Nanobody edits against a carrier domain-containing protein

The target was a carrier domain-containing protein, possibly just one domain of it. The modelled site covered helices rich in charged residues, along with the tail of the chain.

Target sequence: MTPAEIRDEILDILEDISPDDDLENLDDAKPFREQLELDSMDFLDIVMELRKRHRVQIPEEDYGNLASMSSTVSYLEPKMKDIVKS

Starting nanobody (VHH): EVQLVESGGGVVQPGGSLRLSCAASGFTFSNYYMYWYRQAAGIERELIASITTRGTTFYVDSVKGRFTISRDNSENTMYLQMNSLRAEDTGLYYCAAIDRHDKPSPNDGDDLYWGQGTLVTVSS

Structure prediction before any mutation:
């Protein structure tokens, strides 16, 4: 998946987790928790959806890389480069 | 009790086609993410295709454009249409599944239900 496709995938997951938040004005460089009403369980739900959808493994030591859209896309790109959406 | 049973494997020439089926029972099929894995001799199982509960499909590059995953929720069956087969496609093909409501461990690779496998041999 390209970075743009990964970004769209994360937005789809976020819409399921936080349907009342305004995602169209998301600042990619800013932490999610400063822009969205996400708790620690909602963050874990992002990790679990990535695993269920794509079997992407994210060790707990790497969770800090998932704080913003930009850092999340950068972290996932090498892990998802061989996955092609149809 | 969850059961997944693969069928449709066989011997085929390079460039040929096969259609695999995965018959599911013991669960609400429409609630499950479904996968095809393959395992060649001496190699770990590799994910090759997946399909979401809503029918969105994903493939690895090596099978994109040759393989098509699909599901028929009314028949509780998932399919893999394999076209333009190559010698490197030889292996055991497994279907796998997870309930969209289950909370798998982030560090546990054994959160899937597995079928028994069906053998595909591409003779070269």
């Amino acid at each position: 998946m390209t970075p743009a496709e990964i970004r769209d995938e994360i937005l789809d997951i976020l819409e399921d987790i936080s349907p009342d938040d305004d995602l169209e004005n998301l600042d990619d460089a800013k932490p999610f928790r400063e822009q969205l009403e996400l708790d620690s369980m909602d963050f874990l739900d992002i990790v679990m959806e990535l695993r269920k959808r794509h079997r992407v493994q994210i060790p707990e030591e790497d969770y800090g890389n998932l704080a913003s859209m930009s850092s999340t896309v950068s972290y996932l790109e090498p892990k998802m480069k061989d996955i092609v959406k149809s | 009790e969850v059961q997944l049973v693969e069928s449709g494997g066989g011997v085929v020439q390079p460039g040929g086609s096969l259609r695999l089926s995965c018959a599911a029972s013991g669960f609400t099929f429409s609630n499950y993410y479904m996968y095809w894995y393959r395992q060649a001799a001496g190699i770990e199982r590799e994910l090759i295709a997946s399909i979401t509960t809503r029918g969105t499909t994903f493939y690895v590059d090596s099978v994109k454009g040759r393989f098509t995953i699909s599901r028929d929720n009314s028949e509780n069956t998932m399919y893999l249409q394999m076209n333009s087969l190559r010698a490197e496609d030889t292996g055991l093909y497994y279907c796998a599944a997870i309930d969209r409501h289950d909370k798998p461990s982030p560090n546990d690779g054994d959160d899937l239900y597995w079928g028994q496998g069906t053998l595909v041999t591409v003779s070269s």

Numbering is sequential along each chain, with no antibody scheme applied. All structures and outcomes here were computed, so each verdict came from a prediction and none from an assay. Each variant was built on the best design so far, the incumbent, and compared with it.

The first variant put alanine in place of Thr57 in CDR2. The starting nanobody could not be placed reliably on the target, so none of its residues had known contacts. The predicted outcome was no real change in binding, and the edit was set aside. Ala57 made a backbone-to-backbone hydrogen bond with target Ser86, which needs no particular side chain.

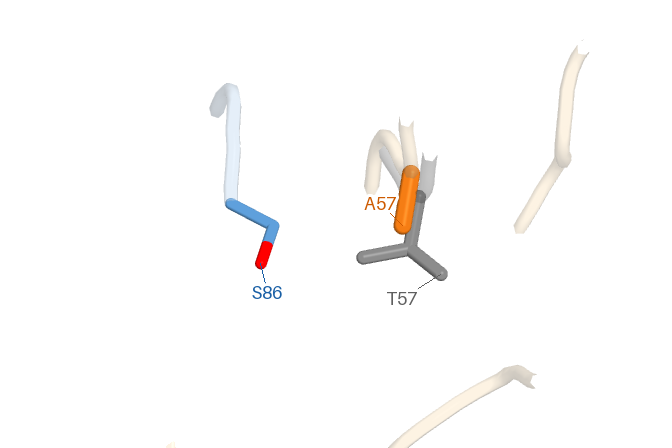
Alanine in place of Thr57 beside target Ser86, with the old side chain gray, the new one orange and target residues blue. Dashes in these pictures mark polar contacts in a single prediction; the text counts only contacts that most of the models share.

With glycine in place of Asp111 in CDR3, the modelled hold on the target was weaker. No trustworthy pose emerged, though losing a negative charge or loosening the loop could have been responsible.

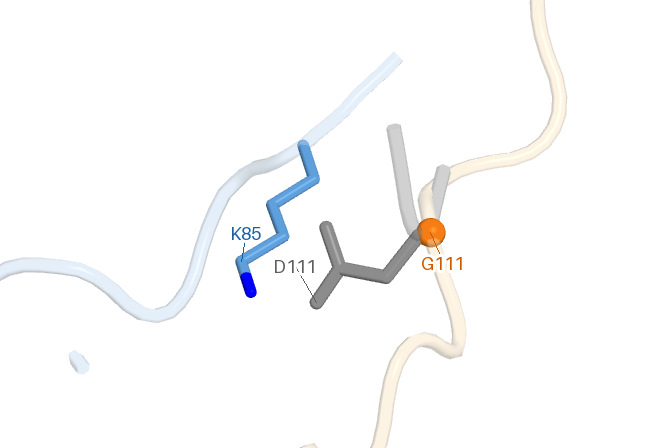
Glycine in place of Asp111 near target Lys85, with the old binder overlaid on the new pose.

Isoleucine in place of Ser50 in CDR2 came with tyrosine in place of Asp108 in CDR3. The pair was predicted to destabilize the complex. Both added bulk, but the pose remained uncertain and neither could be blamed alone.

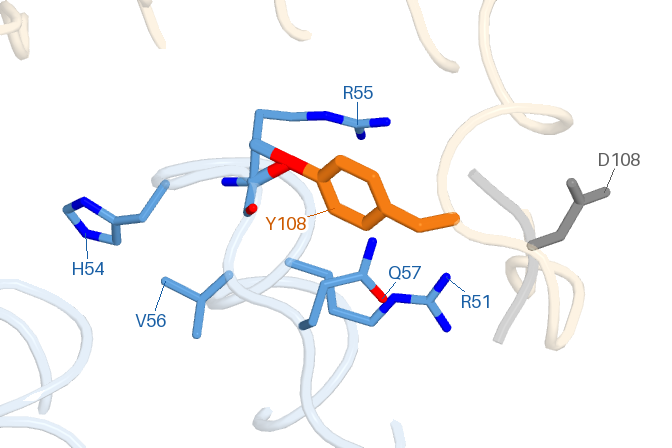
Tyrosine in place of Asp108, with target Arg51, His54, Arg55, Val56 and Gln57.

Once glutamine stood in place of Tyr33 in CDR1, expected affinity was lower. There were no dependable contacts to explain this, although the aromatic ring may have been missed.

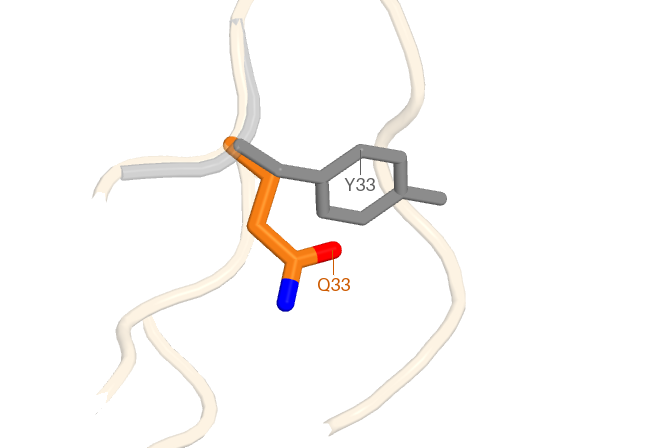
Glutamine in place of Tyr33, with the old binder overlaid on the new pose.

With tryptophan in place of Ser50 in CDR2, the target was predicted to be held more weakly. Placement stayed unclear; possibly the position lacked room for so large a ring.

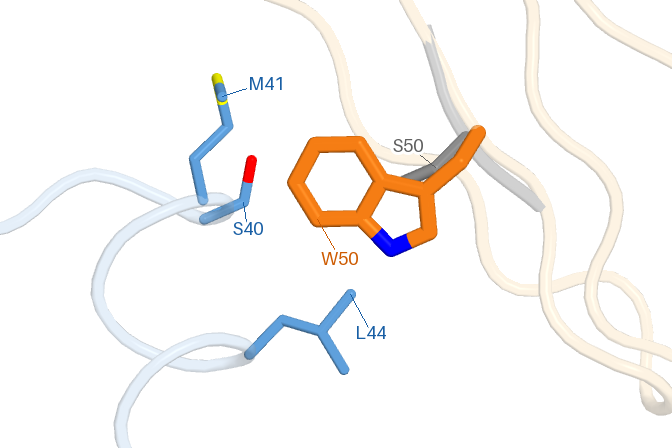
Tryptophan in place of Ser50 near target Ser40, Met41 and Leu44, with the old binder overlaid on the new pose.

In CDR3, glutamate in place of Ile98 was paired with phenylalanine in place of Pro106. The computed outcome was a loss of binding, leaving the start as incumbent. The pose was unresolved, and the two effects could not be separated.

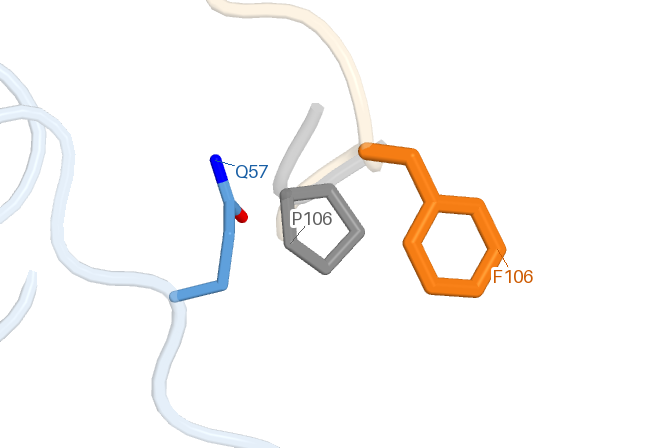
Phenylalanine in place of Pro106 near target Gln57, with the old binder overlaid on the new pose.

Glutamine in place of Thr56 in CDR2 was paired with leucine in place of Pro106 in CDR3. The modelled hold was stronger, and this variant became the incumbent. Gln56 grazed target Asp12 and Arg53, while the backbone of Leu106 hydrogen-bonded to target Arg51 and Gln57. Replacing proline frees a backbone NH and may have let the loop settle, but neither edit could claim the gain alone.

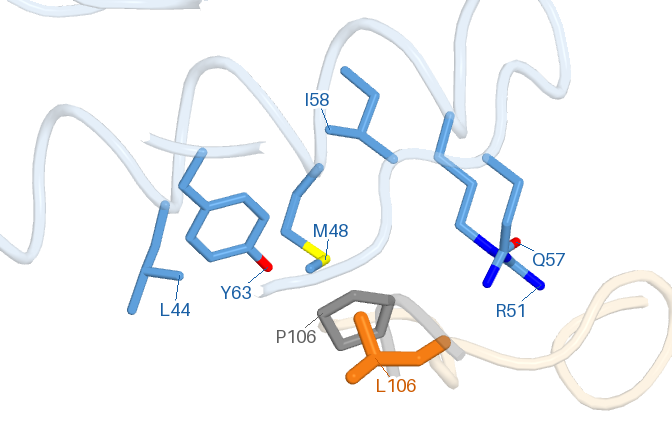
Leucine in place of Pro106, with target Leu44, Met48, Arg51, Gln57, Ile58 and Tyr63.

Next came tyrosine in place of Ile98 and glutamate in place of Asp102, both in CDR3. Ile98 had rested against target Lys52, to which the backbone of Asp102 hydrogen-bonded. Together the edits destabilized the predicted complex, and the pose became uncertain. One or both larger side chains may have crowded that lysine.

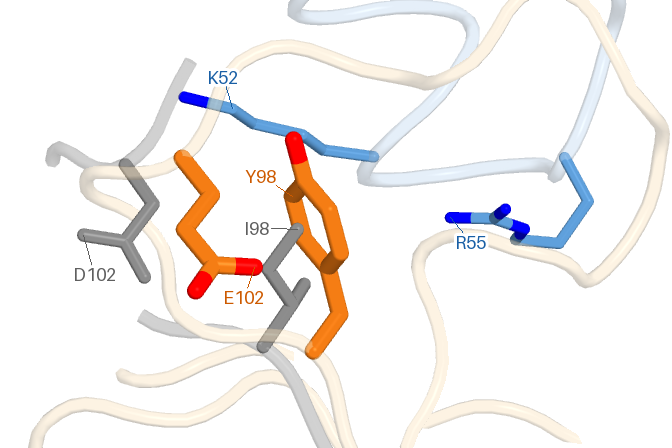
Tyrosine in place of Ile98 and glutamate in place of Asp102, with target Lys52 and Arg55.

Glutamate went in place of Tyr59, a CDR2 residue that paired backbones with target Val84 and leaned on target Ser86. With this edit, expected affinity was far lower, and no reliable pose remained. Glutamate could make the same backbone bond, so the ring's packing probably helped secure the target's tail.

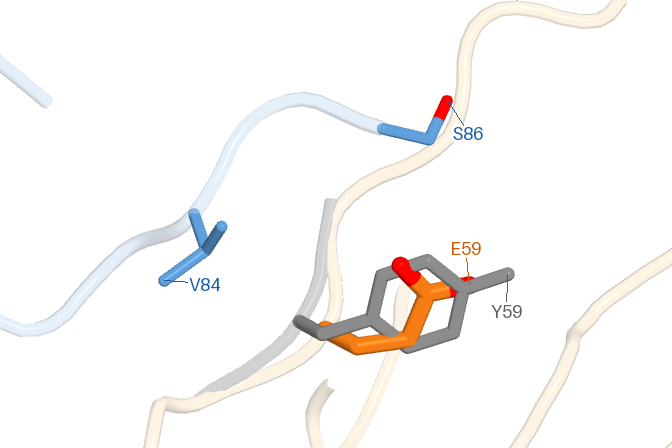
Glutamate in place of Tyr59, overlaid on the earlier pose with target Val84 and Ser86.

Serine was tried in place of Leu106, whose backbone bonded to target Arg51 and Gln57. The target was held more weakly in the prediction, with no clear placement. Serine also has a backbone NH, which suggested that leucine's hydrophobic side chain contributed something of its own.

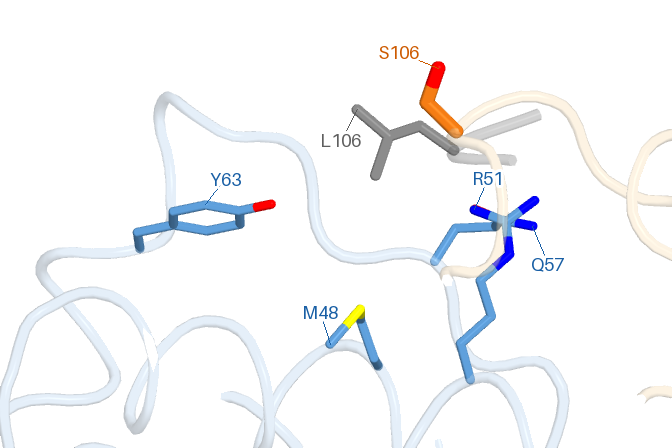
Serine in place of Leu106, with target Met48, Arg51, Gln57 and Tyr63.

Serine in place of Ile98 altered the CDR3 side chain lying against target Lys52. The predicted outcome was a large loss of binding. The nanobody had no settled position, plausibly because a small polar group could not cover the hydrocarbon stem of the lysine.

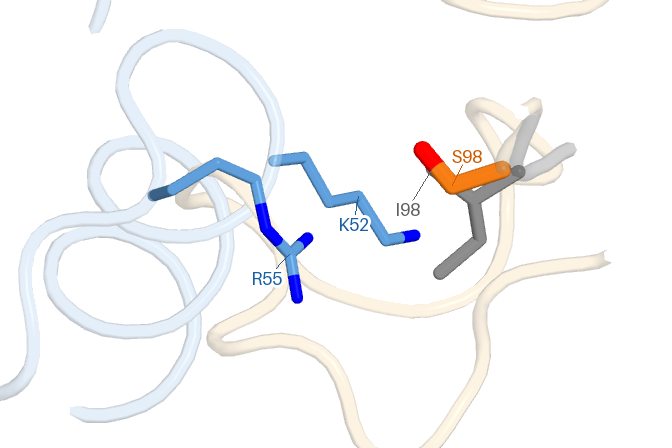
Serine in place of Ile98, overlaid on the earlier pose with target Lys52 and Arg55.

Asparagine went in place of Tyr33, which reached from CDR1 to hydrogen-bond with target Glu49 and lie against target Lys52 and Arg53. The modelled hold was far weaker, and new contacts could not be assigned. Like glutamine, asparagine probably lacked the reach and broad face to do both jobs.

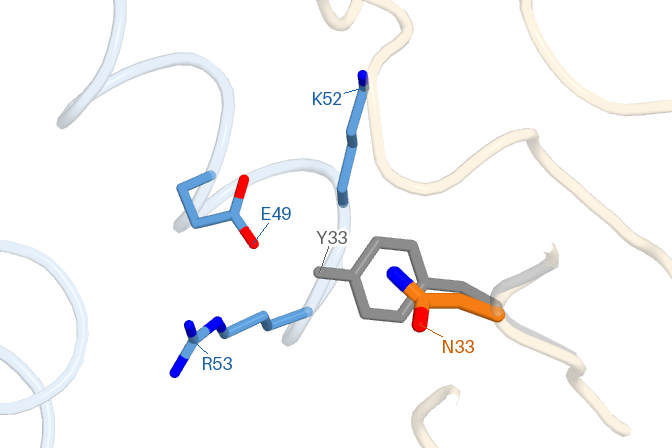
Asparagine in place of Tyr33, overlaid on the earlier pose with target Glu49, Lys52 and Arg53.

Also in CDR1, aspartate went in place of Tyr35, which hydrogen-bonded to the backbone of target Lys52 and pressed against target Arg55. This was predicted to destabilize the complex greatly, and left the pose undefined. Although its charge suited these basic neighbors, aspartate was probably too short to replace either contact.

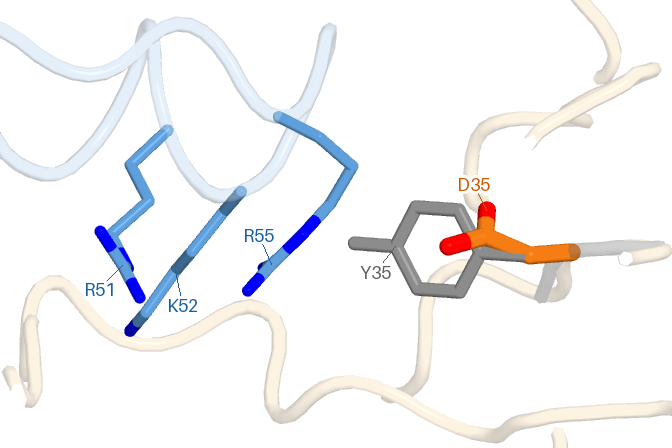
Aspartate in place of Tyr35, overlaid on the earlier pose with target Arg51, Lys52 and Arg55.

Leucine was tried in place of Pro104, a CDR3 residue nestled against target Met48, Arg51 and Lys52. Once it was in the sequence, expected affinity was higher, and the edit was carried forward. Leu104 only brushed target Met48, so the contacts did not explain the gain. A less constrained loop was one possibility.

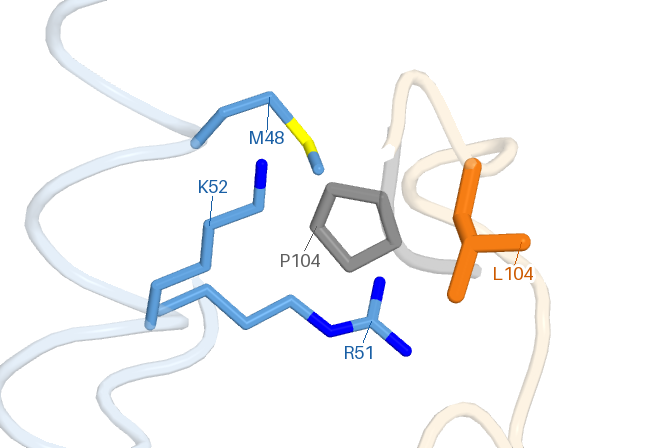
Leucine in place of Pro104, with target Met48, Arg51 and Lys52.

Glycine went in place of Ser50, which had only glancing contact with target Arg53. The target was predicted to be held far more weakly, without a dependable pose. So slight a contact hardly explained this. Since tryptophan had also fared poorly, serine may have supported the shape of CDR2 within a tight space.

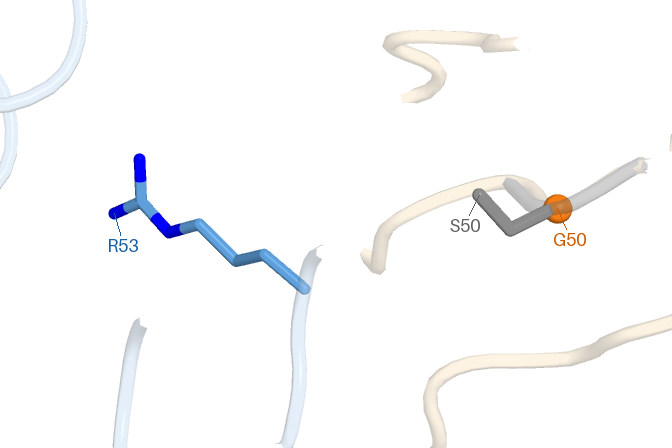
Glycine in place of Ser50, overlaid on the earlier pose with target Arg53.

Tryptophan in place of Tyr33 changed the ring that met target Glu49, Lys52 and Arg53. The computed outcome was a large loss of binding, with uncertain placement. Taken with the two amides tried here, this suggested a need for tyrosine's particular combination of ring size and hydroxyl.

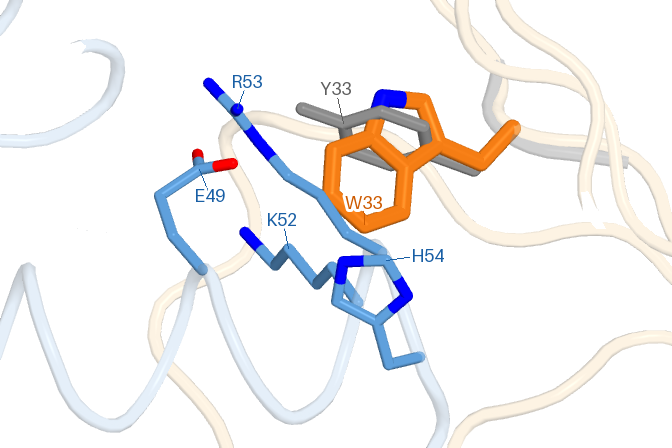
Tryptophan in place of Tyr33, overlaid on the earlier pose with target Glu49, Lys52, Arg53 and His54.

Aspartate in place of Tyr35 was then tried with the binder's Leu104 present, the tyrosine still contacting target Lys52 and Arg55. The modelled hold was again far weaker and the pose unresolved. The altered CDR3 apparently could not compensate for the missing tyrosine.

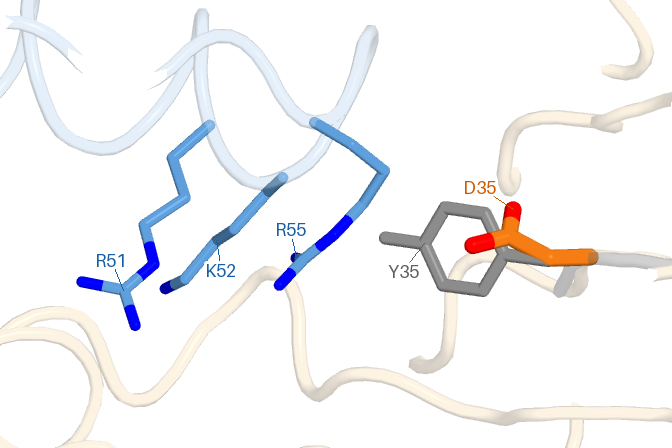
Aspartate in place of Tyr35, overlaid on the earlier pose with target Arg51, Lys52 and Arg55.

Alanine in place of Thr57 was likewise tried on this incumbent, where the threonine paired backbones with target Ser86. The edit was predicted to stabilize the complex and was kept. Ala57 made the same bond, so the contacts offered no explanation. Its neutral showing in the starting design suggested that its value depended on the intervening edits.

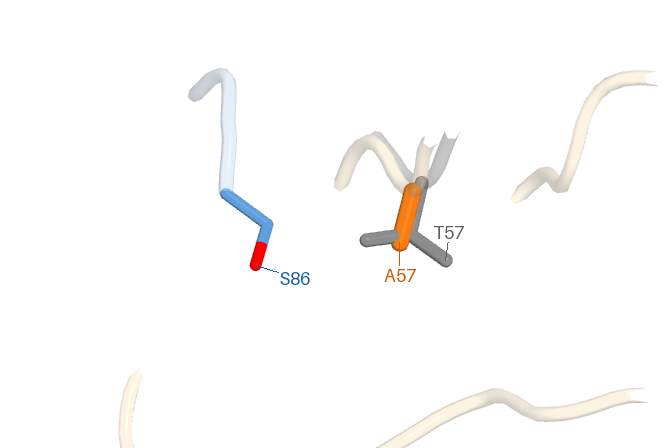
Alanine in place of Thr57, with target Ser86.

Alanine went in place of Asp102 in CDR3, whose backbone hydrogen-bonded to target Lys52. With it in the sequence, predicted affinity was higher, and the variant became the incumbent. The bond persisted, so the acidic side chain was apparently dispensable. Alanine may have spared the cost of stripping water from a charged group.

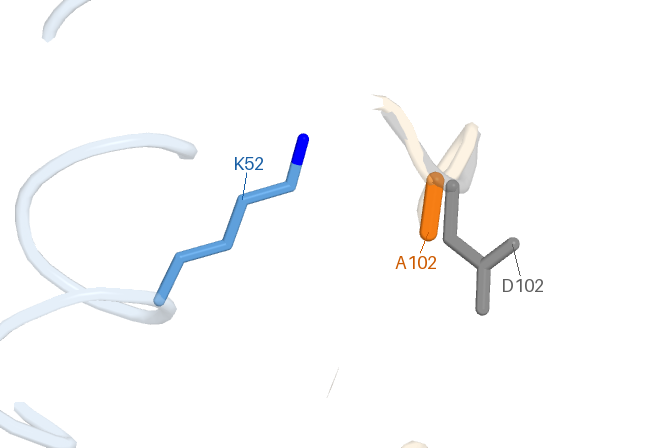
Alanine in place of Asp102, with target Lys52.

The best design overall carried Gln56, Ala57, Ala102, Leu104 and Leu106. Its predicted binding was far better than that of the start, although confidence in the interface was only moderate.

Final sequence: EVQLVESGGGVVQPGGSLRLSCAASGFTFSNYYMYWYRQAAGIERELIASITTRGQAFYVDSVKGRFTISRDNSENTMYLQMNSLRAEDTGLYYCAAIDRHAKLSLNDGDDLYWGQGTLVTVSS

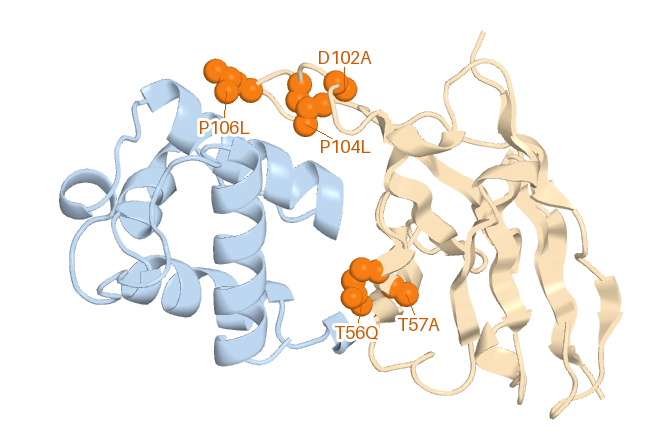
The final complex, with the target pale blue, the binder pale orange and side chains that differ from the start as orange spheres.

Above all, the predictions favored covering the target's basic stretch from Arg51 to Arg55 with rings and hydrophobic side chains: the binder's Tyr33, Tyr35 and Ile98, supported by Leu47 and Leu112. Charge pairing accompanied this, with binder Asp111 bridging to target Arg51 and Arg55, and binder Arg54, which was never varied, to target Asp12.

In CDR3 they favored alanine at 102 and leucines at 104 and 106. In the final model, Leu104 lay against target Met48, Arg51 and Lys52, and Leu106 against target Leu44. Along the target's tail they favored backbone pairing through the binder's Ala57, Tyr59 and Asp61, with Gln56 and Phe58 packing alongside. They argued against trading the contact tyrosines, Ile98 or Leu106 for smaller polar or acidic residues, enlarging Tyr33 or Ser50 to tryptophan, and putting glycine at binder positions 50 or 111.